A phenylalanine at the start of a helical stretch stood out on the target, a polyhydroxyalkanoic acid synthase from Myxococcota, because both chains of the starting antibody Fv met around it. Beside it lay a hydrophobic patch bordered by basic side chains.

Target sequence: MRHVVKHGLNQELAKKATLKAWEAYQERFAEYSPSATWVSDTRADVSFRVKGVTLKGALELEPGGVGLELEVPFLFRPFKKIAISKIEEEIRKWVAKAEKGEL

Starting binder: VH: QVQLVQSGPEVKKPGASVKVSCKASGYLSPLPRYSWVRQAPGQGLEWLGWIFEFLDSINYAQKFQGRVTMTTDTSTSTASMELRSLRSDDTAVYYCARVEVRYSGGGPSPYTLPIVPWGQGTLVTVSS VL: DIQMTQSPVSLSASVGDRVTITCRASQSIDDDLNWYQQKPGRAPKLLIYYASRRATGGPSRFSGRGSETEFSLTISSLQPEDFATYYCQQNYDLSLTFGQGTKLEIK

Predicted structure:
């Protein structure tokens, strides 16, 4: 399932805000070893480890939004909404900073 | 395959407690999540809660908060559910269910088909 | 809690019939819906997960559809072993609620 954080930023600034958000997320949730690999100018494959289990997802820069997808095993599905909300929280924070010129 | 075998039927008086156990056997994943579900005579399925020890997470249905306790013992692959302050409308078949995710390569994968074995059920009768 | 409402409550049909059972959620649950089959005196069995994906060993005559709040289970050609009670269950939040069930009986 895709979730989109809307913004009024151009693409370059949206990417900068997303990179900052991901860095902050990595510090806050270091126990899950979050990582991101940019496979194009607009898409990053992301992953997390929870006690030996690898969870996968993607971030995508769209016009007017940052898309977020998580591939969550059946075992962990009830936590998907919570996990997405934590990532969205950081993205919203840094998008708001970018909209104020504070990057 | 994974099999779940539950403890035998129980007859209880109102006000008592009951503990139902659920032992898993077979080729088990290290990440068990157990749900407890009951079914009163002629009624539908009612979720009581789940325990996911791997994440230190236990969730009880609001209706059972304060009356139910769920535990696991990983050394014996056994889940247990205790229901206290029993009433006659607690008469039901109690089921355990275990969510399995099979490994592919170096660990669990989102592409692994889920397997959700259920125990045979335990009849708990509460009568005066 | 997310409430799951099934329709119909019961249904009579003949071997070979095509039947559809519906399930409505009180809020959007994306595709996080399971379908279970339960025969009398037996534990439930997972048929469908993620609204449309068949569980291991599930017959191809069972198909699931839907997203958000509206879901359905279709059996394309009823077999004698399909006469059972069917439950939907949401897997979207921590409270894993079931629908009230749909009993499918032989006509």
């Amino acid at each position: 399932m895709r979730h989109v954080v809307k913004h009024g930023l151009n693409q370059e600034l949206a990417k900068k805000a997303t990179l900052k958000a991901w860095e902050a997320y990595q510090e806050r949730f270091a126990e899950y070893s979050p990582s991101a690999t940019w496979v194009s100018d607009t898409r990053a494959d992301v992953s997390f480890r929870v006690k030996g289990v690898t969870l996968k997802g993607a971030l995508e820069l769209e016009p007017g939004g940052v898309g977020l997808e998580l591939e969550v095993p059946f075992l962990f599905r009830p936590f998907k909404k919570i996990a997405i909300s934590k990532i969205e929280e950081e993205i919203r924070k840094w998008v708001a900073k970018a909209e104020k010129g504070e990057l | 395959q994974v099999q779940l075998v539950q403890s035998g039927p129980e007859v209880k008086k109102p006000g008592a407690s009951v503990k139902v156990s659920c032992k898993a056997s077979g080729y088990l994943s290290p990440l068990p999540r157990y749900s407890w579900v009951r079914q009163a005579p002629g009624q539908g399925l009612e979720w009581l809660g789940w325990i996911f020890e791997f994440l230190d997470s236990i969730n009880y249905a609001q209706k059972f908060q304060g009356r139910v306790t769920m535990t696991t013992d990983t050394s014996t692959s056994t889940a247990s559910m205790e229901l206290r302050s029993l009433r006659s409308d607690d008469t039901a078949v109690y089921y355990c269910a275990r969510v399995e995710v099979r490994y592919s390569g170096g660990g669990p994968s989102p592409y692994t088909l889920p397997i959700v074995p259920w125990g045979q059920g335990t009849l708990v009768t509460v009568s005066s | 809690d997310i409430q799951m409402t099934q329709s119909p409550v019961s249904l009579s049909a003949s071997v070979g019939d095509r039947v559809t059972i519906t399930c409505r959620a009180s809020q959007s649950i994306d595709d996080d819906l399971n379908w279970y089959q339960q025969k009398p005196g037996r534990a439930p069995k997972l048929l469908i997960y993620y609204a449309s994906r068949r569980a291991t060993g599930g017959p191809s005559r069972f198909s699931g559809r839907g997203s958000e709040t509206e879901f359905s289970l279709t059996i394309s050609s009823l077999q004698p072993e399909d006469f059972a009670t069917y439950y939907c269950q949401q897997n979207y939040d921590l409270s894993l609620t079931f629908g009230q069930g749909t009993k499918l009986e032989i006509k």

All structures and effects on binding described here were computed, and none was measured at the bench. Residues were numbered sequentially along each chain; those marked heavy or light belonged to the binder, and all others to the target. Each mutant was built from and compared with the parent sequence, the best design at that point.

## Mutant 1: light 92

With valine in place of light Tyr92, predicted affinity was far lower. The CDR-L3 tyrosine had rested against Lys81, and the mutant could not be placed reliably on the target. Valine may have been too short to cover the lysine's hydrocarbon stem.

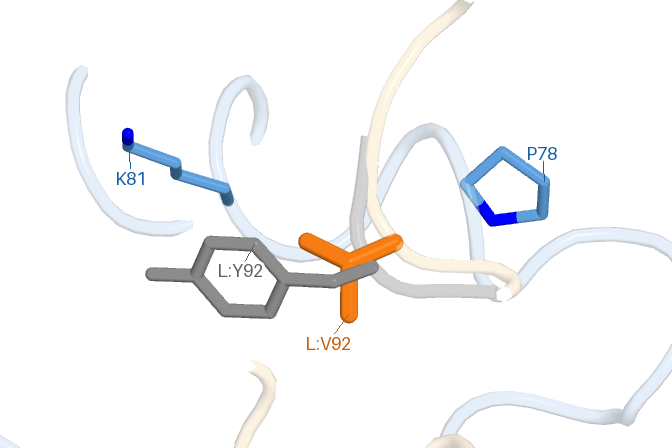
Valine (new, orange) in place of light Tyr92 (old, gray), overlaid on the parent pose beside target Pro78 and Lys81 (blue). In every panel, a dashed line is a polar contact in that particular model; the text goes by what most predictions agree on, which may be fewer bonds.

## Mutant 2: heavy 31 and 109, light 31 and 49

Tyrosine in place of heavy Leu31, leucine in place of heavy Ser109, glycine in place of light Asp31 and glutamine in place of light Tyr49 were predicted to reduce affinity. The original residues had, respectively, touched Leu75, grazed Pro73, formed a salt bridge with Arg77 and leaned on Phe74. No dependable pose emerged, and the cause remained unresolved.

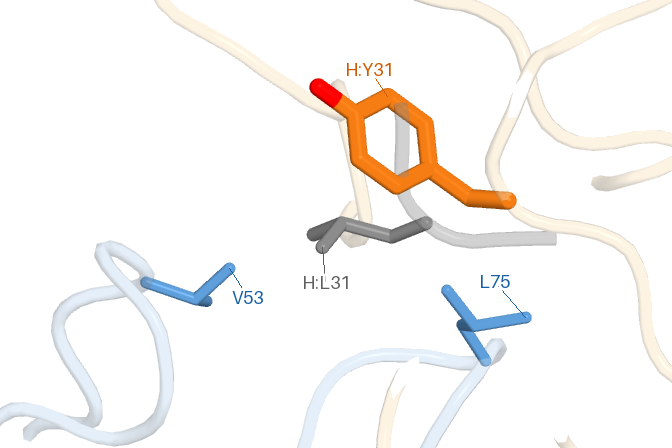
Tyrosine in place of heavy Leu31, with target Val53 and Leu75.

## Mutant 3: heavy 113

The binder bearing glutamate in place of heavy Leu113 was predicted to hold the target better, and it became the parent sequence. Neither side chain at this CDR-H3 position touched the target consistently, so contacts did not explain the gain.

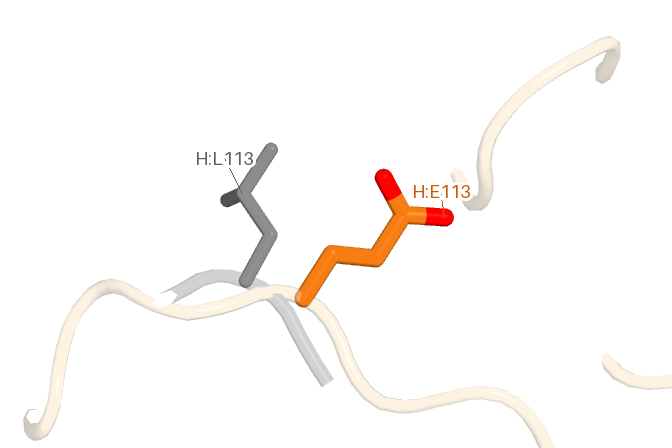
Glutamate in place of heavy Leu113, with no target residue close enough to show.

## Mutant 4: heavy 31 and 55, light 32

Glutamine in place of heavy Leu31, proline in place of heavy Leu55 and glycine in place of light Asp32 were expected to weaken the complex. The glutamine traded Leu75 for a hydrogen bond to the Lys51 backbone, the proline lost Phe76 and Phe79, and the glycine gave up a salt bridge to Arg77. Together, the losses probably outweighed the new contacts.

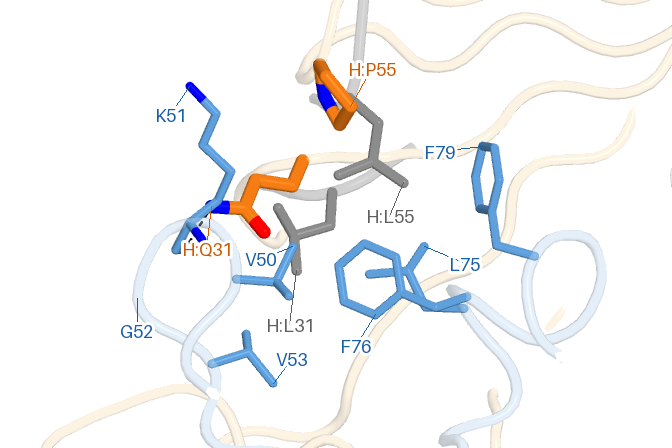
Glutamine in place of heavy Leu31 and proline in place of heavy Leu55, near target Lys51, Leu75, Phe76 and Phe79.

## Mutant 5: heavy 33

When given isoleucine in place of heavy Arg33, the binder was predicted to bind far less strongly and had no convincing pose. The CDR-H1 arginine had hydrogen-bonded to the Leu75 backbone, a likely anchor that a hydrocarbon side chain could not supply.

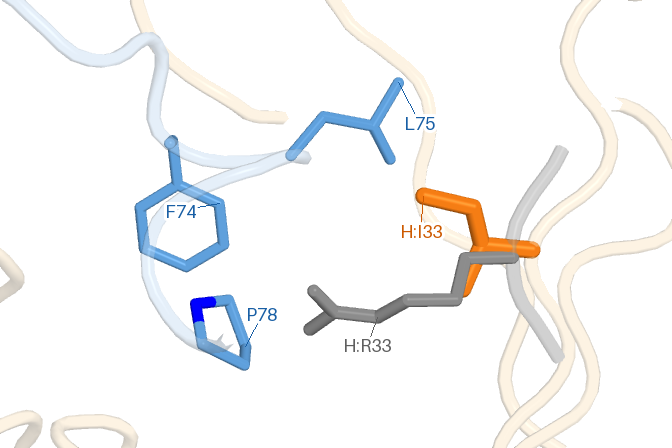
Isoleucine in place of heavy Arg33, overlaid on the parent pose with target Phe74, Leu75 and Pro78.

## Mutant 6: heavy 56

After leucine was put in place of heavy Asp56, computed affinity was lower. A salt bridge from CDR-H2 to Lys51 disappeared, and leucine found no lasting partner, suggesting that this edge of the site favored a negative charge.

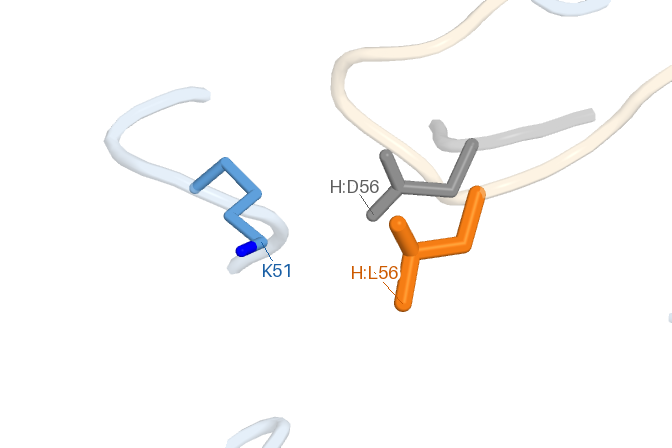
Leucine in place of heavy Asp56, with target Lys51.

## Mutant 7: heavy 33, 54 and 115

Glutamate in place of heavy Arg33, asparagine in place of heavy Phe54 and valine in place of heavy Ile115 were predicted to reduce affinity sharply, leaving the pose uncertain. The phenylalanine had touched Lys51, Val53 and Phe76, whereas the isoleucine had lacked a stable contact. Given mutant 5, losing the arginine's bond to Leu75 could have sufficed.

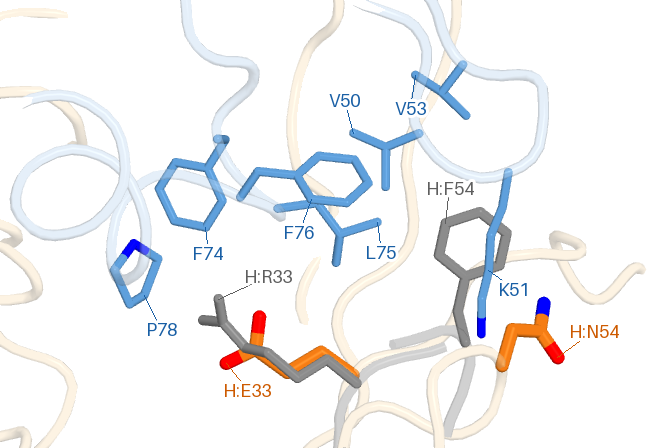
Asparagine in place of heavy Phe54 and glutamate in place of heavy Arg33, overlaid on the parent pose near target Lys51, Leu75 and Phe76.

## Mutant 8: light 49

The binder bearing serine in place of light Tyr49 was modelled as holding the target less well. This framework position still touched Phe74, but a small polar group presumably covered the ring less effectively than an aromatic one.

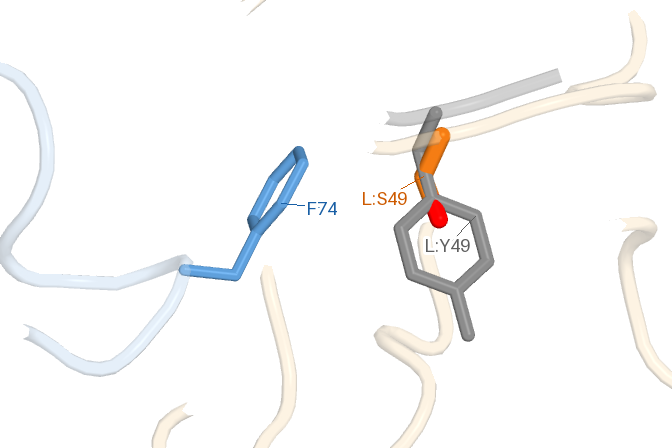
Serine in place of light Tyr49, with target Phe74.

## Mutant 9: heavy 55

Phenylalanine in place of heavy Leu55 was expected to weaken the complex. The ring kept Phe76 but exchanged Phe79 for Val50, and heavy Asp56 lost its salt bridge to Lys51. The extra bulk may have disturbed the fit of CDR-H2.

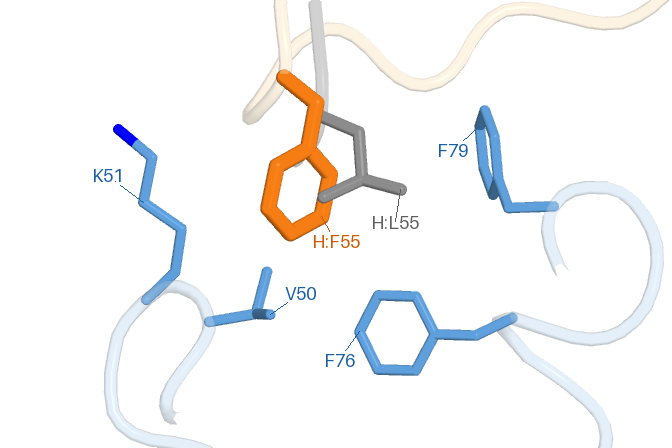
Phenylalanine in place of heavy Leu55, with target Val50, Lys51, Phe76 and Phe79.

## Mutant 10: heavy 109 and 116, light 91

Given tyrosine in place of heavy Ser109, alanine in place of heavy Val116 and serine in place of light Asn91, the binder was predicted to bind much less strongly. Heavy Ser109 had only brushed Pro73, heavy Val116 had lacked a regular partner, and light Asn91 had lain against Pro78. Without a trustworthy pose, the drop went unexplained.

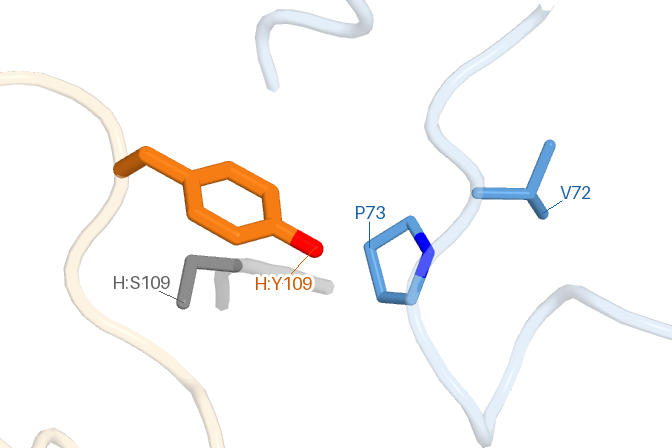
Tyrosine in place of heavy Ser109, overlaid on the parent pose with target Val72 and Pro73.

## Mutant 11: heavy 50 and 54, light 96

With leucine in place of heavy Trp50, glutamine in place of heavy Phe54 and tyrosine in place of light Leu96, predicted affinity was about the same, and the parent sequence was retained. These positions let go of Val53, Phe76, Pro78 and Phe79. New contacts from heavy Leu31 to Lys51 and light Asn91 to Phe74 may have compensated.

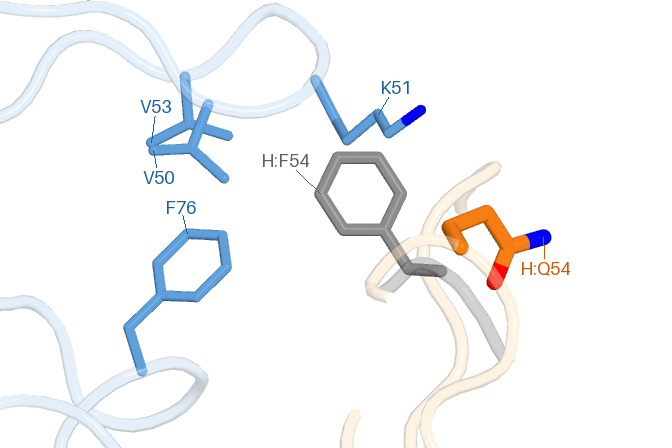
Glutamine in place of heavy Phe54, with target Val50, Lys51, Val53 and Phe76.

## Mutant 12: heavy 32 and 108, light 34

Tyrosine in place of both heavy Pro32 and heavy Pro108, with histidine in place of light Asn34, was predicted to enhance affinity, and all three were carried forward. Heavy Tyr32 now grazed Leu75, heavy Tyr108 kept Val53 and Pro73, and light His34 stayed on Phe74. The heavy Pro110 backbone gained a hydrogen bond to Arg77, and light Asn91 reached Phe74. Larger side chains may have filled the interface better, although no mutation could be credited alone.

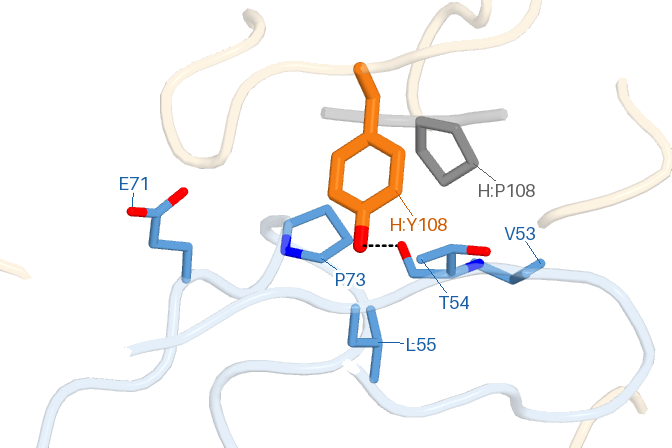
Tyrosine in place of heavy Pro108, with the old binder overlaid on the new pose near target Val53, Leu55, Glu71 and Pro73.

## Mutant 13: heavy 57

The binder bearing aspartate in place of heavy Ser57 was predicted to hold the target far less well, with no clear binding mode. The serine had just reached Phe79, so a charge beside that hydrophobic ring was plausibly costly.

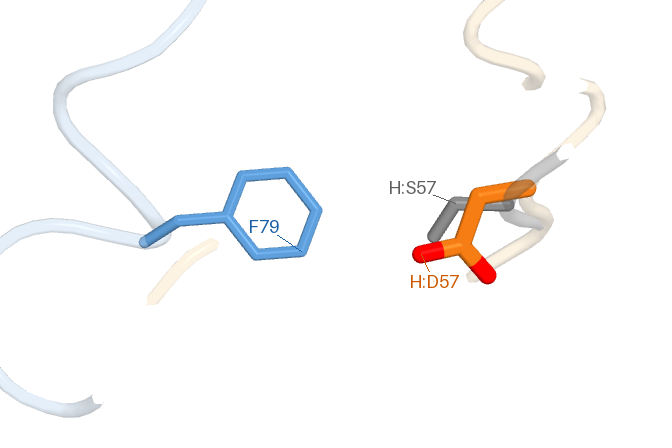
Aspartate in place of heavy Ser57, overlaid on the parent pose with target Phe79.

## Mutant 14: heavy 33, light 32 and 92

Valine in place of heavy Arg33, lysine in place of light Asp32 and glutamate in place of light Tyr92 were expected to weaken the complex greatly. The originals had engaged Leu75, Arg77 and Lys81, respectively, and no reliable pose remained. Losing either the arginine or the tyrosine had already been costly, and the lysine may also have repelled Arg77.

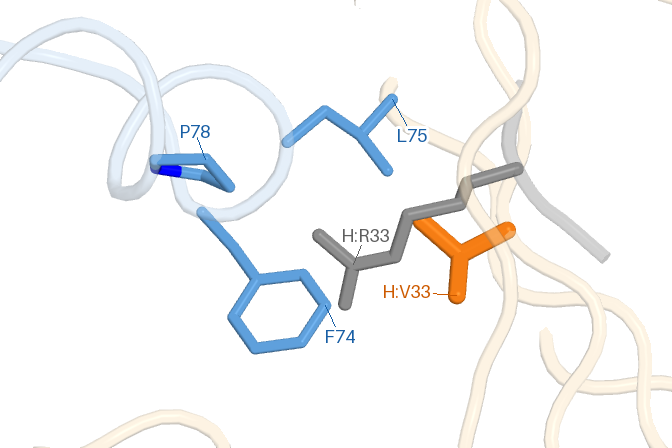
Valine in place of heavy Arg33, with target Phe74, Leu75 and Pro78.

## Mutant 15: heavy 101 and 103, light 95 and 96

Given leucine in place of both heavy Val101 and heavy Tyr103, lysine in place of light Ser95 and phenylalanine in place of light Leu96, the binder was predicted to bind more strongly and became the parent sequence. Heavy Leu101 extended beyond Leu75 to Pro73 and Phe76, and light Phe96 settled more fully onto Pro78. Heavy Leu103 loosened its touch on Val53, while light Lys95 found no steady partner. Elsewhere, light Asp30 and light Asp32 gained salt bridges to Lys80, as hydrogen bonds to Arg77 and Phe74 were lost. Packing and charge pairing may both have helped.

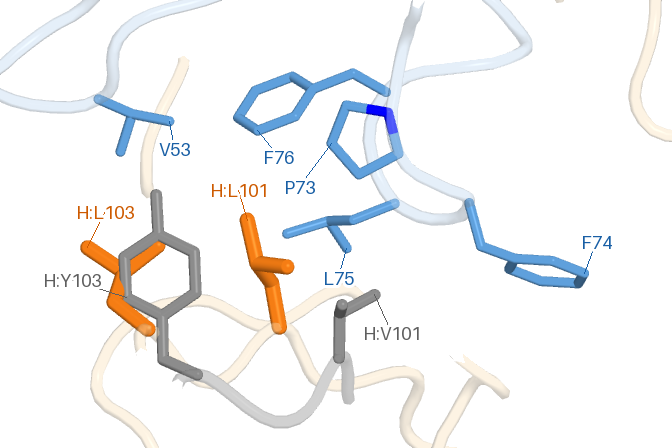
Leucine in place of both heavy Val101 and heavy Tyr103, near target Val53, Pro73, Leu75 and Phe76.

## Mutant 16: light 32

After tyrosine was put in place of light Asp32, predicted affinity was far lower. The ring still touched Arg77, but the pose shifted and CDR-L1 lost its salt bridges to Arg77 and Lys80, including those from neighboring aspartates. Lost charge and added bulk probably both mattered.

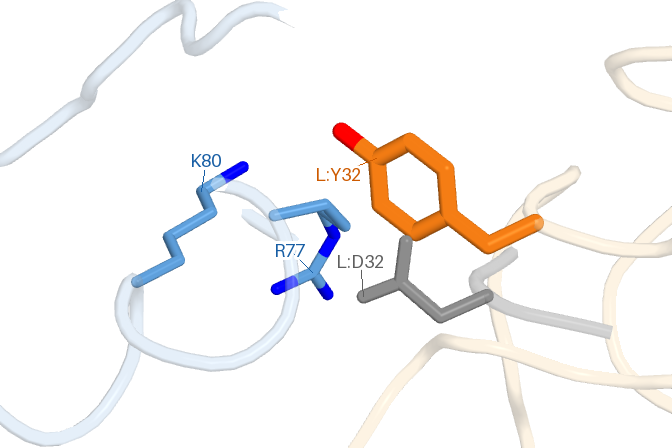
Tyrosine in place of light Asp32, with target Arg77 and Lys80.

## What the predictions favored

Mutant 15, which included the mutations of mutants 3 and 12, was the best design, with a confidently modelled interface and far better predicted binding than the start.

Final binder: VH: QVQLVQSGPEVKKPGASVKVSCKASGYLSPLYRYSWVRQAPGQGLEWLGWIFEFLDSINYAQKFQGRVTMTTDTSTSTASMELRSLRSDDTAVYYCARVELRLSGGGYSPYTEPIVPWGQGTLVTVSS VL: DIQMTQSPVSLSASVGDRVTITCRASQSIDDDLHWYQQKPGRAPKLLIYYASRRATGGPSRFSGRGSETEFSLTISSLQPEDFATYYCQQNYDLKFTFGQGTKLEIK

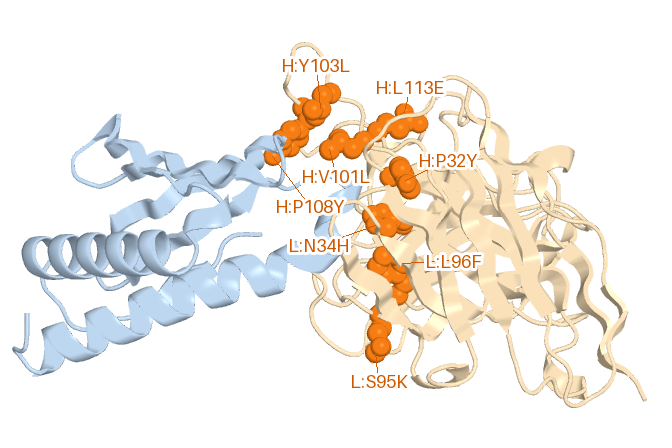
The final complex, with the target pale blue, the binder pale orange and side chains differing from the start as orange spheres.

The predictions favored hydrophobic cover around Phe74, Leu75, Phe76, Pro78 and Phe79, bordered by acidic partners for the basic rim. Single mutations supported arginine at heavy 33 for the Leu75 backbone, leucine at heavy 55 for Phe76 and Phe79, and tyrosines at light 49 and 92 near Phe74 and Lys81. They also supported aspartates at heavy 56 for Lys51 and light 32 for Arg77 and Lys80, and an unexplained glutamate at heavy 113. Heavy Leu101, heavy Tyr108, light His34 and light Phe96 were favored only within groups, while heavy Trp50 and heavy Phe54 were replaceable in one combination. The predictions disfavored removing that arginine or those aspartates, shrinking the two light-chain tyrosines, enlarging heavy 55, and placing a negative charge at heavy 57 beside Phe79.